# Designing a minibinder against an ester cyclase

The target is an ester cyclase from the Terrabacteria group, and the sequence used here may be one domain of the protein. The binding site runs across the face of several strands and onto the neighbouring helices and loops, mixing hydrophobic side chains with charged ones. The binder has 68 residues and meets this site with two helices joined by a loop.

Target sequence: MSAEENKELIRHLITAYERHDLETFWRGIDPQGNFPVLKRFGIDPTYANYHSFMTAFLEALPDVHHTFEDMVAEGERVWVSYTIWGTHEGMLRNVPATHKPVTYSLIAMYRFAHGKIVEADFLADNLSLLQQLGVIAE

Starting binder: RRRRRRREREELRRRAIRELEEDRDYIKEMIEDLRRQGKNPTDKEYFRIRRRFIRLMFRLEEFLERER

A model of the two together, with the target as the first chain:
Amino acid sequence: MSAEENKELIRHLITAYERHDLETFWRGIDPQGNFPVLKRFGIDPTYANYHSFMTAFLEALPDVHHTFEDMVAEGERVWVSYTIWGTHEGMLRNVPATHKPVTYSLIAMYRFAHGKIVEADFLADNLSLLQQLGVIAE
Amino acid sequence: RRRRRRREREELRRRAIRELEEDRDYIKEMIEDLRRQGKNPTDKEYFRIRRRFIRLMFRLEEFLERER
């Protein structure tokens, strides 16, 4: 798939995720993929664990919305800068629901093969998020 | 009971600070990786994503320095 097609797939999958259309979302992810984001949480980077991770995130922010700030595609890779917002309604970063709005920057890095995501990694502005959740003082 | 909850919150904070230190180190790797992979560093979107990493890194460095 072309770089532009990979960008459009990301938009499609994120939109499906936000709508809780997880069947569409998971169809775009390779079950034999590798998900490095999980290693930073001490979790094996498997599809099954990524599935649990993304499911729990959606439960934590059930009204999550992604603003696509920037996208760059090169070869098999797409990098996306998002602004994330939602309402904190479930366990997030070891903090039970605060029922407060959150908003923060997140940078995602995807690799594609055969029209599917085979690698996904994310880096959030965790300082801002942890301050909003009350874990770290301003 | 208050002391146990205060201790638990302090432990959560310390864990969070260690995670932020790991984030800072990871961001440094990503900035360098983006520099090596970008054949066209004047690409507007590419530059803006790299700049966001740099801004995150500086904010993390400033915060972590104050925590010492």
């Amino acid at each position: 798939m072309s770089a532009e097609e990979n960008k459009e797939l990301i938009r499609h999958l994120i939109t499906a995720y936000e709508r809780h259309d997880l069947e569409t979302f998971w169809r775009g992810i390779d079950p034999q993929g590798n998900f490095p984001v999980l290693k930073r949480f001490g979790i094996d980077p498997t599809y099954a664990n990524y599935h649990s991770f993304m499911t729990a995130f959606l439960e934590a922010l059930p009204d999550v919305h992604h603003t696509f700030e920037d996208m760059v595609a090169e070869g098999e890779r797409v990098w996306v800068s998002y602004t994330i917002w939602g309402t904190h309604e479930g366990m997030l970063r070891n903090v039970p629901a605060t029922h407060k709005p959150v908003t923060y920057s997140l940078i995602a890095m995807y690799r594609f093969a055969h029209g599917k995501i085979v690698e996904a990694d994310f880096l959030a502005d965790n300082l801002s998020l942890l301050q909003q959740l009350g874990v770290i003082a301003e | 009971r208050r002391r146990r909850r205060r201790r638990e919150r302090e432990e959560l904070r310390r864990r969070a600070i260690r995670e932020l230190e790991e984030d800072r180190d990871y961001i440094k790797e990503m900035i360098e990786d983006l520099r090596r992979q970008g054949k066209n560093p004047t690409d507007k979107e590419y530059f803006r994503i790299r700049r966001r990493f740099i801004r995150l890194m500086f904010r993390l460095e400033e915060f972590l320095e104050r925590e010492r």

All structures and changes in binding described here are computed, and none is measured. Each variant makes a single replacement in the running best, initially the starting binder, and is compared with it.

## 1. R13Q

R13Q, in the binder's first helix, leaves predicted binding about the same. The arginine only grazes the target's V135 and I136, as does the glutamine, so the charge seems to matter little. Elsewhere, binder R15 gains a hydrogen bond to target N94 and binder F53 meets target M109, without a net benefit. The running best keeps R13.

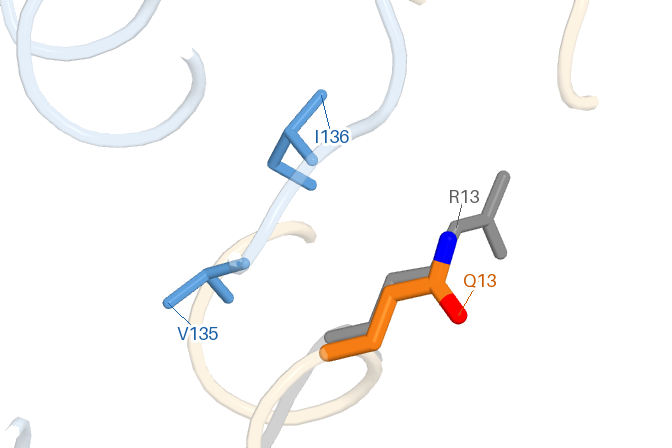
R13Q beside target V135 and I136, with the old side chain in gray, the new one in orange and target residues in blue. The close-ups each come from a single predicted structure, whose polar contacts are dashed; a bond that most other predictions lack is treated as absent in the text.

## 2. Y26V

Predicted affinity increases with Y26V, in the first helix. The tyrosine packs against target R40 and L123 and hydrogen-bonds to D121. Valine gives up that bond but keeps the packing, while binder D33 and Q37 come to rest on target W79 and R77, respectively. The smaller side chain may let the far end of the helix settle closer to the strands. This variant becomes the running best.

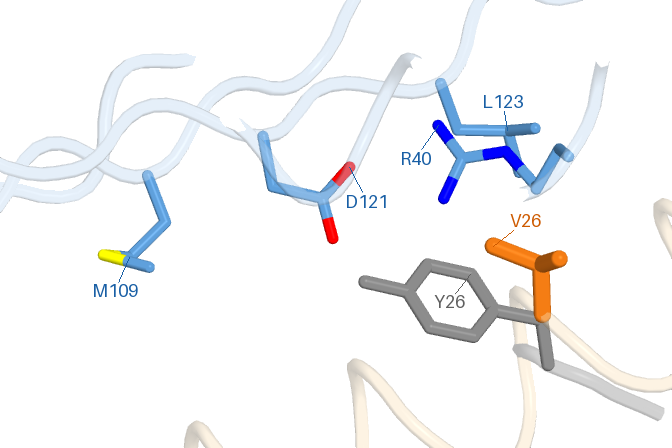
Y26V with target R40, M109, D121 and L123.

## 3. E45S

E45S, near the start of the second helix, makes no appreciable difference in silico. Both glutamate and serine lie against target D70. Removing a negative charge beside an aspartate might be expected to help, but any relief appears too small to register. E45 stays.

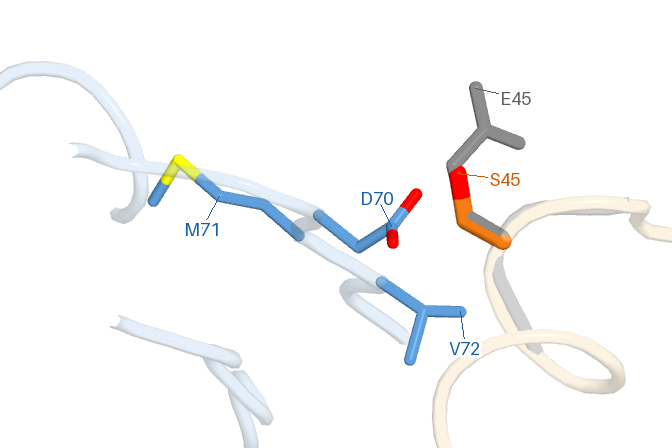
E45S next to target D70, M71 and V72.

## 4. D33L

With D33L, late in the first helix, the binder is about as likely to bind as before, by the model. Leucine packs on target W79 just as the aspartate does. A hydrophobic side chain is a natural partner for tryptophan, yet it picks up no new contact here. The replacement is not kept.

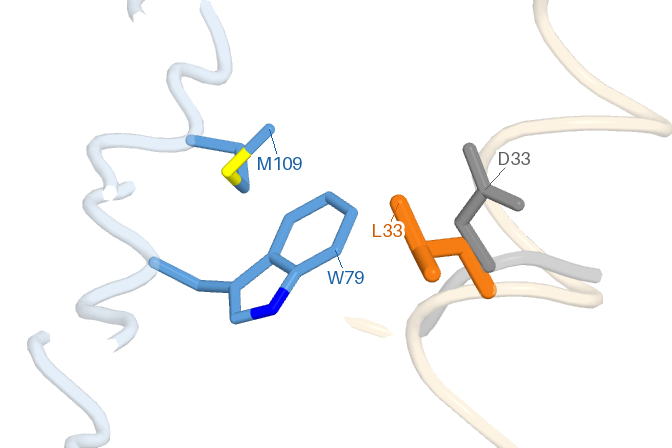
D33L near target W79 and M109.

## 5. D23K

D23K, midway along the first helix, brings a large predicted loss. The aspartate packs on target L123 and hydrogen-bonds to N126, whereas lysine only brushes these residues and R40. Binder V26 also loses its hold on L123, which binder M30 and F53 now contact. The missing hydrogen bond and a positive charge near target R40 are both plausible causes. D23 is retained.

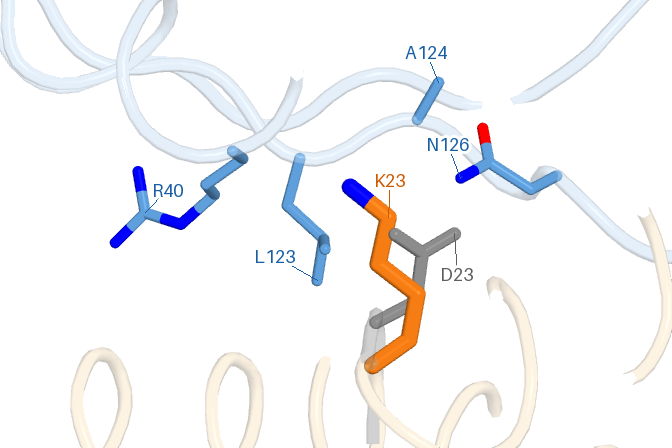
D23K among target R40, L123, A124 and N126.

## 6. E45Q

Predicted affinity holds steady with E45Q. Glutamine keeps the glutamate's shape and its packing on target D70 while dropping the charge, and binder R15 gains a hydrogen bond to target N94. Together with E45S, this suggests that neither charge nor length matters much at this position. The running best is unchanged.

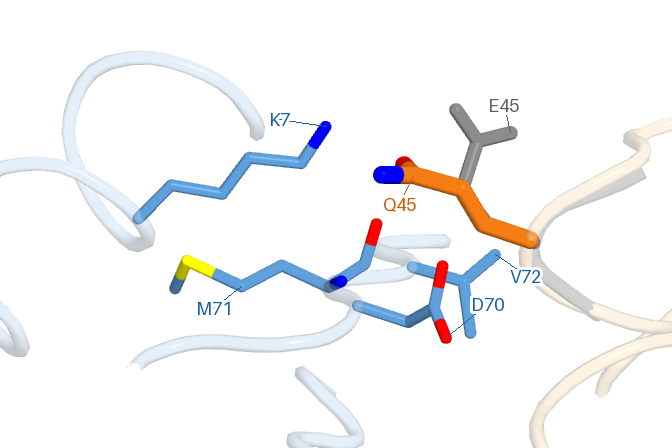
E45Q with target K7, D70, M71 and V72.

## 7. L60K

The L60K variant, altered in the second helix, underperforms badly in silico. Leucine makes only glancing contact with target L127, and lysine is similarly loose against A124 and N126. Farther away, binder L12 loses target V135 and binder L20 loses target L130, although binder M30 gains target L123. Leucine may help seat the helices against this hydrophobic patch, a role for which a charged side chain is poorly suited. L60 stays.

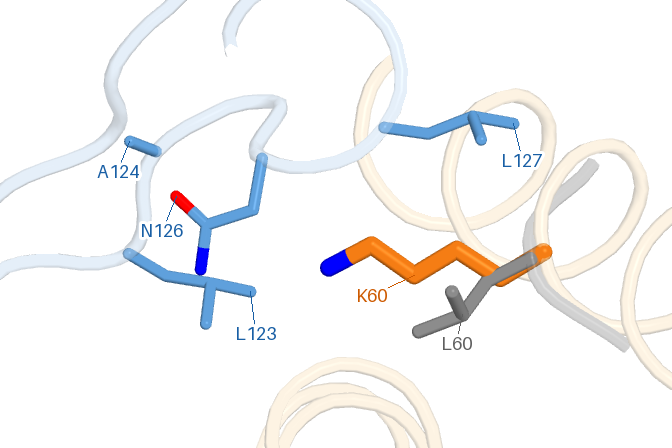
L60K near target L123, A124, N126 and L127.

## 8. R52K

R52K, in the second helix, is neutral for predicted binding. Arginine hydrogen-bonds to target S81 and S105 and packs on I107. Lysine keeps the bond to S81 and trades the other contacts for a salt bridge with D70. The two arrangements appear to be worth about the same, and the arginine remains.

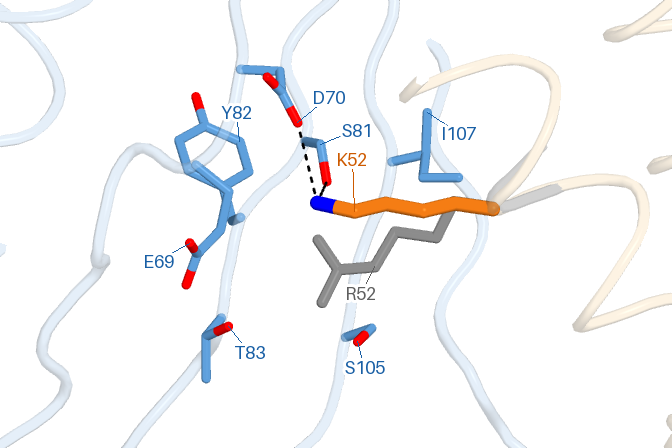
R52K with target D70, S81, S105, I107 and their neighbours.

## 9. M30Q

Predicted binding is weaker with M30Q, in the first helix. Methionine packs on target W79 and F122, while glutamine hydrogen-bonds to W79 and packs on M109. Around it, binder D33 and F53 lose target W79, and binder Q37 loses target R77. New contacts elsewhere, including a salt bridge from binder D23 to target R40, do not make up the difference. A polar amide probably disturbs the hydrophobic packing around W79. The running best keeps M30.

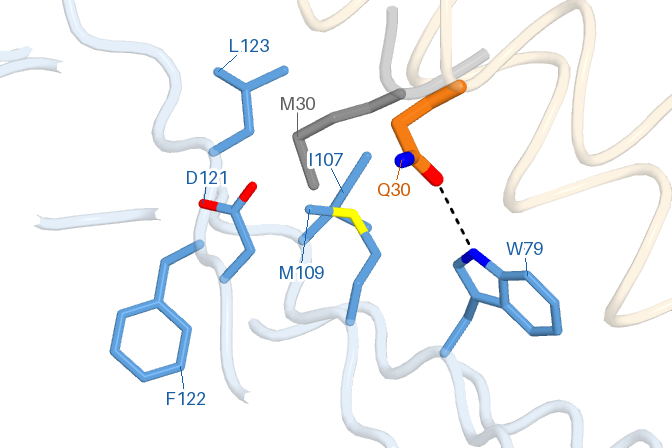
M30Q among target W79, I107, M109, D121, F122 and L123.

## 10. L60F

L60F makes the binder far less likely to bind, by the model. The leucine only skims target L127, and the phenylalanine variant cannot be placed reliably on the target, so there are no new contacts to interpret. With lysine also faring poorly, the position may need leucine's size and shape as well as its hydrophobicity, perhaps for packing within the binder. The replacement is dropped.

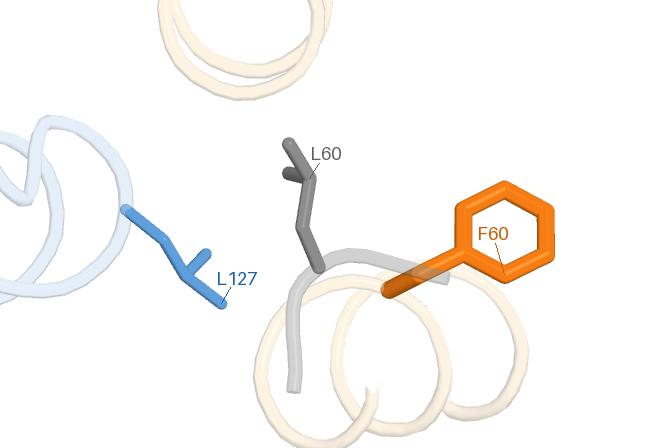
L60F laid onto the earlier design's pose, beside target L127.

## 11. M30F

A large predicted loss follows M30F. Methionine sits against target W79 and F122, but with phenylalanine the model finds no dependable binding arrangement. A rigid ring may be harder to accommodate than a flexible chain in this version of the binder, though there are no contacts to confirm that. M30 is kept.

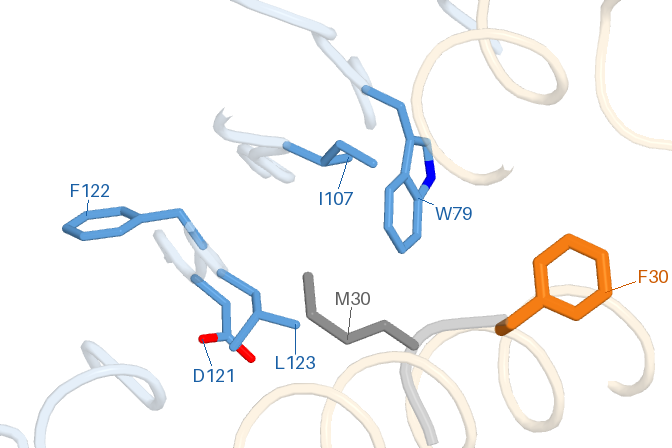
M30F laid onto the earlier design's pose, with target W79, I107, D121, F122 and L123.

## 12. R48N

R48N, in the second helix, performs on a par with the running best in silico. Arginine packs on target D70 and forms a salt bridge with it. Asparagine keeps the packing and offers a hydrogen bond instead, so a neutral polar partner seems sufficient for this aspartate. R48 stays.

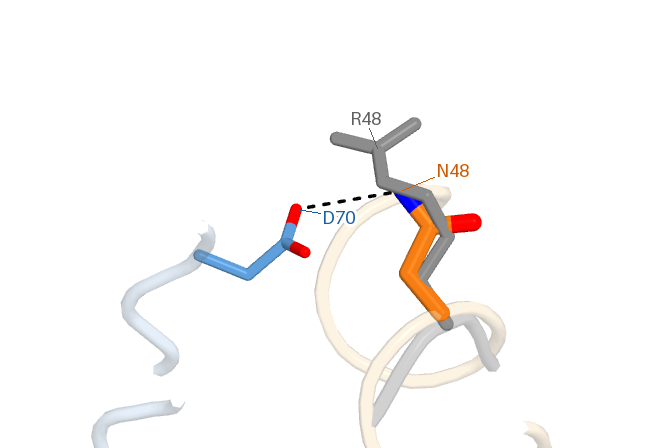
R48N facing target D70.

## 13. D43N

Predicted affinity is essentially unchanged by D43N, in the binder's loop. Aspartate and asparagine both have only marginal contact with target V72, which may explain why the charge matters so little. The hydrogen bond from binder R15 to target N94 appears again without a benefit. The variant is not carried forward.

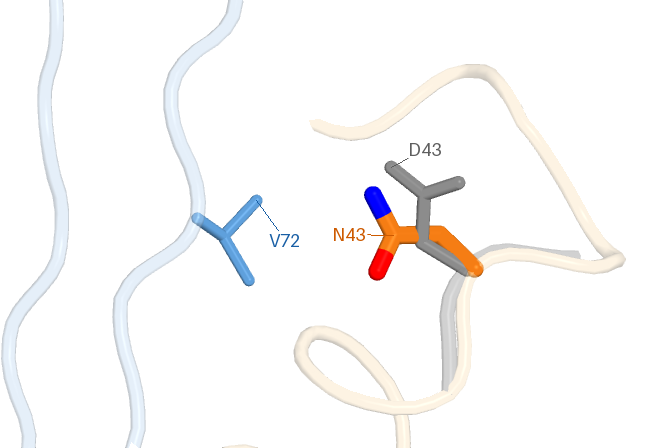
D43N near target V72.

## 14. G38F

G38F, in the loop just after the first helix, gives a predicted gain. Glycine has no side chain and scarcely reaches target E74, whereas phenylalanine packs across V72, A73, E74 and W79. Binder I49 loses its contact with target V72, and binder R15 gains packing on target N94. The ring probably helps by covering hydrophobic surface that glycine leaves open. This variant, which also carries Y26V, becomes the running best.

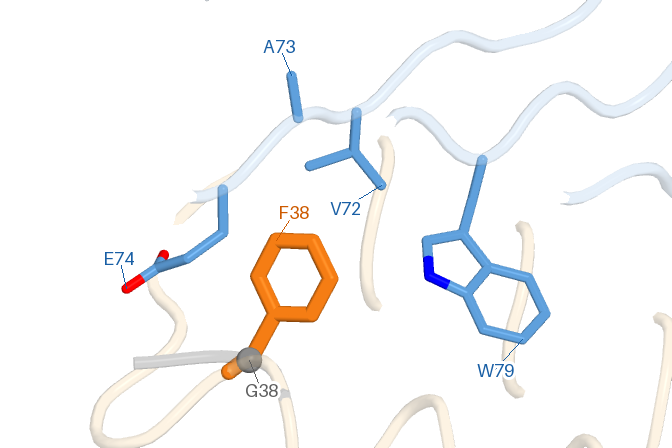
G38F against target V72, A73, E74 and W79.

## 15. E61Q

E61Q, in the second helix, yields neither a predicted gain nor a loss. Neither side chain makes lasting contact with the target, so little effect is expected. Binder R15 loses its packing on target N94 at no apparent cost. E61 remains.

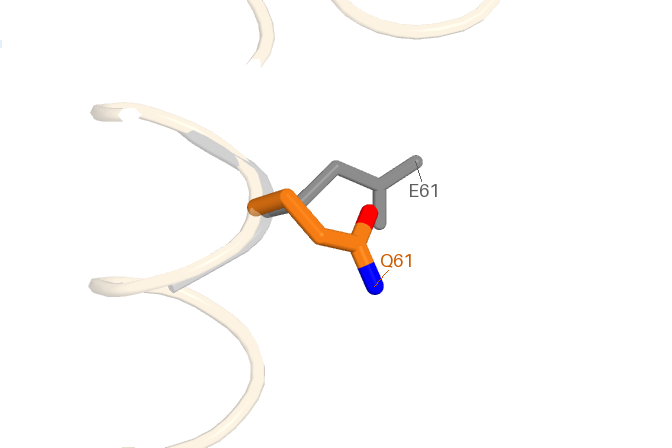
E61Q, with no target residue close enough to be drawn.

## 16. M30F

M30F, now made in the binder carrying F38, leaves predicted binding about level. Methionine packs on target W79, D121 and F122, and phenylalanine keeps these and adds L123. Binder R15 again loses its packing on target N94.

The same replacement causes a large predicted loss in variant 11, and the two backgrounds differ only by G38F. F38 may steady the complex enough to tolerate the ring, although the earlier result could also reflect uncertainty in the modelling. The running best keeps methionine.

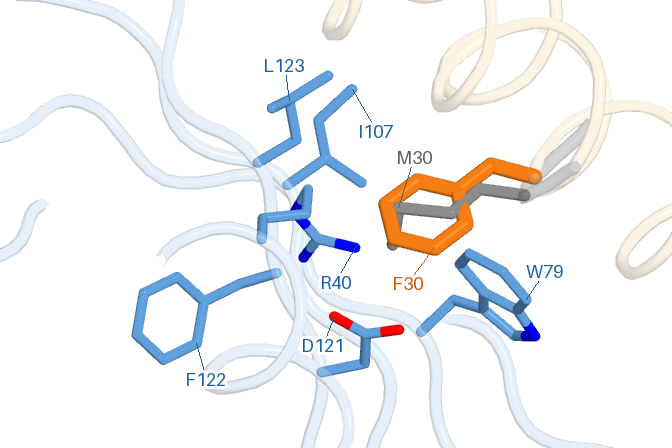
M30F among target R40, W79, I107, D121, F122 and L123.

## The final design

The best design overall is Y26V/G38F. Its predicted binding is far stronger than that of the starting binder, and its interface is modelled with confidence.

Final binder: RRRRRRREREELRRRAIRELEEDRDVIKEMIEDLRRQFKNPTDKEYFRIRRRFIRLMFRLEEFLERER

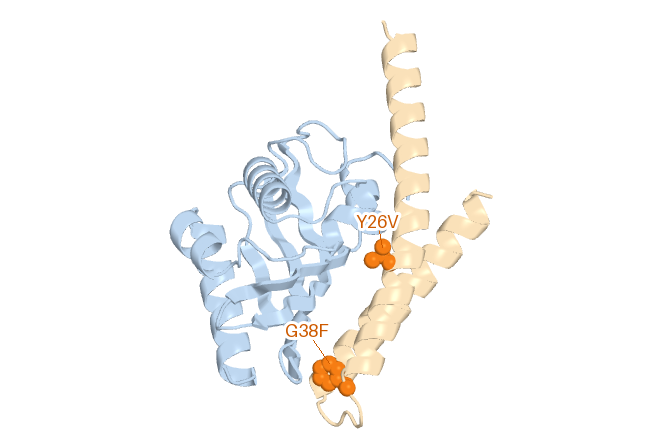
The final complex, with the target in pale blue, the binder in pale orange and the side chains that differ from the start as orange spheres.

## What this target wants from a binder

The predictions favor hydrophobic cover across the site. Binder M30, L34, F38, I49 and F53 surround target W79, binder V26 and I27 rest on target L123, and binder L12, A16, L20 and F63 cover the patch formed by target L127, L130, V135 and I136. Among the positions varied, the model prefers a compact valine to tyrosine at 26, an aromatic ring to glycine at 38, and leucine at 60. Position 30 does well with methionine and tolerates phenylalanine only in the design with F38.

Polar contacts complete the modelled interface. Binder D23 hydrogen-bonds to target N126, and binder R48 and R52 engage target D70 and S81, where asparagine at 48 or lysine at 52 serves about equally well. Binder E19, R59 and R66 form salt bridges with target R93, D125 and E138, respectively, though their importance is untested.

The replacements tried at binder positions 13, 33, 43, 45 and 61 make little predicted difference. The predictions argue against lysine at 23, glutamine at 30, and lysine or phenylalanine at 60, even though that leucine hardly meets the target.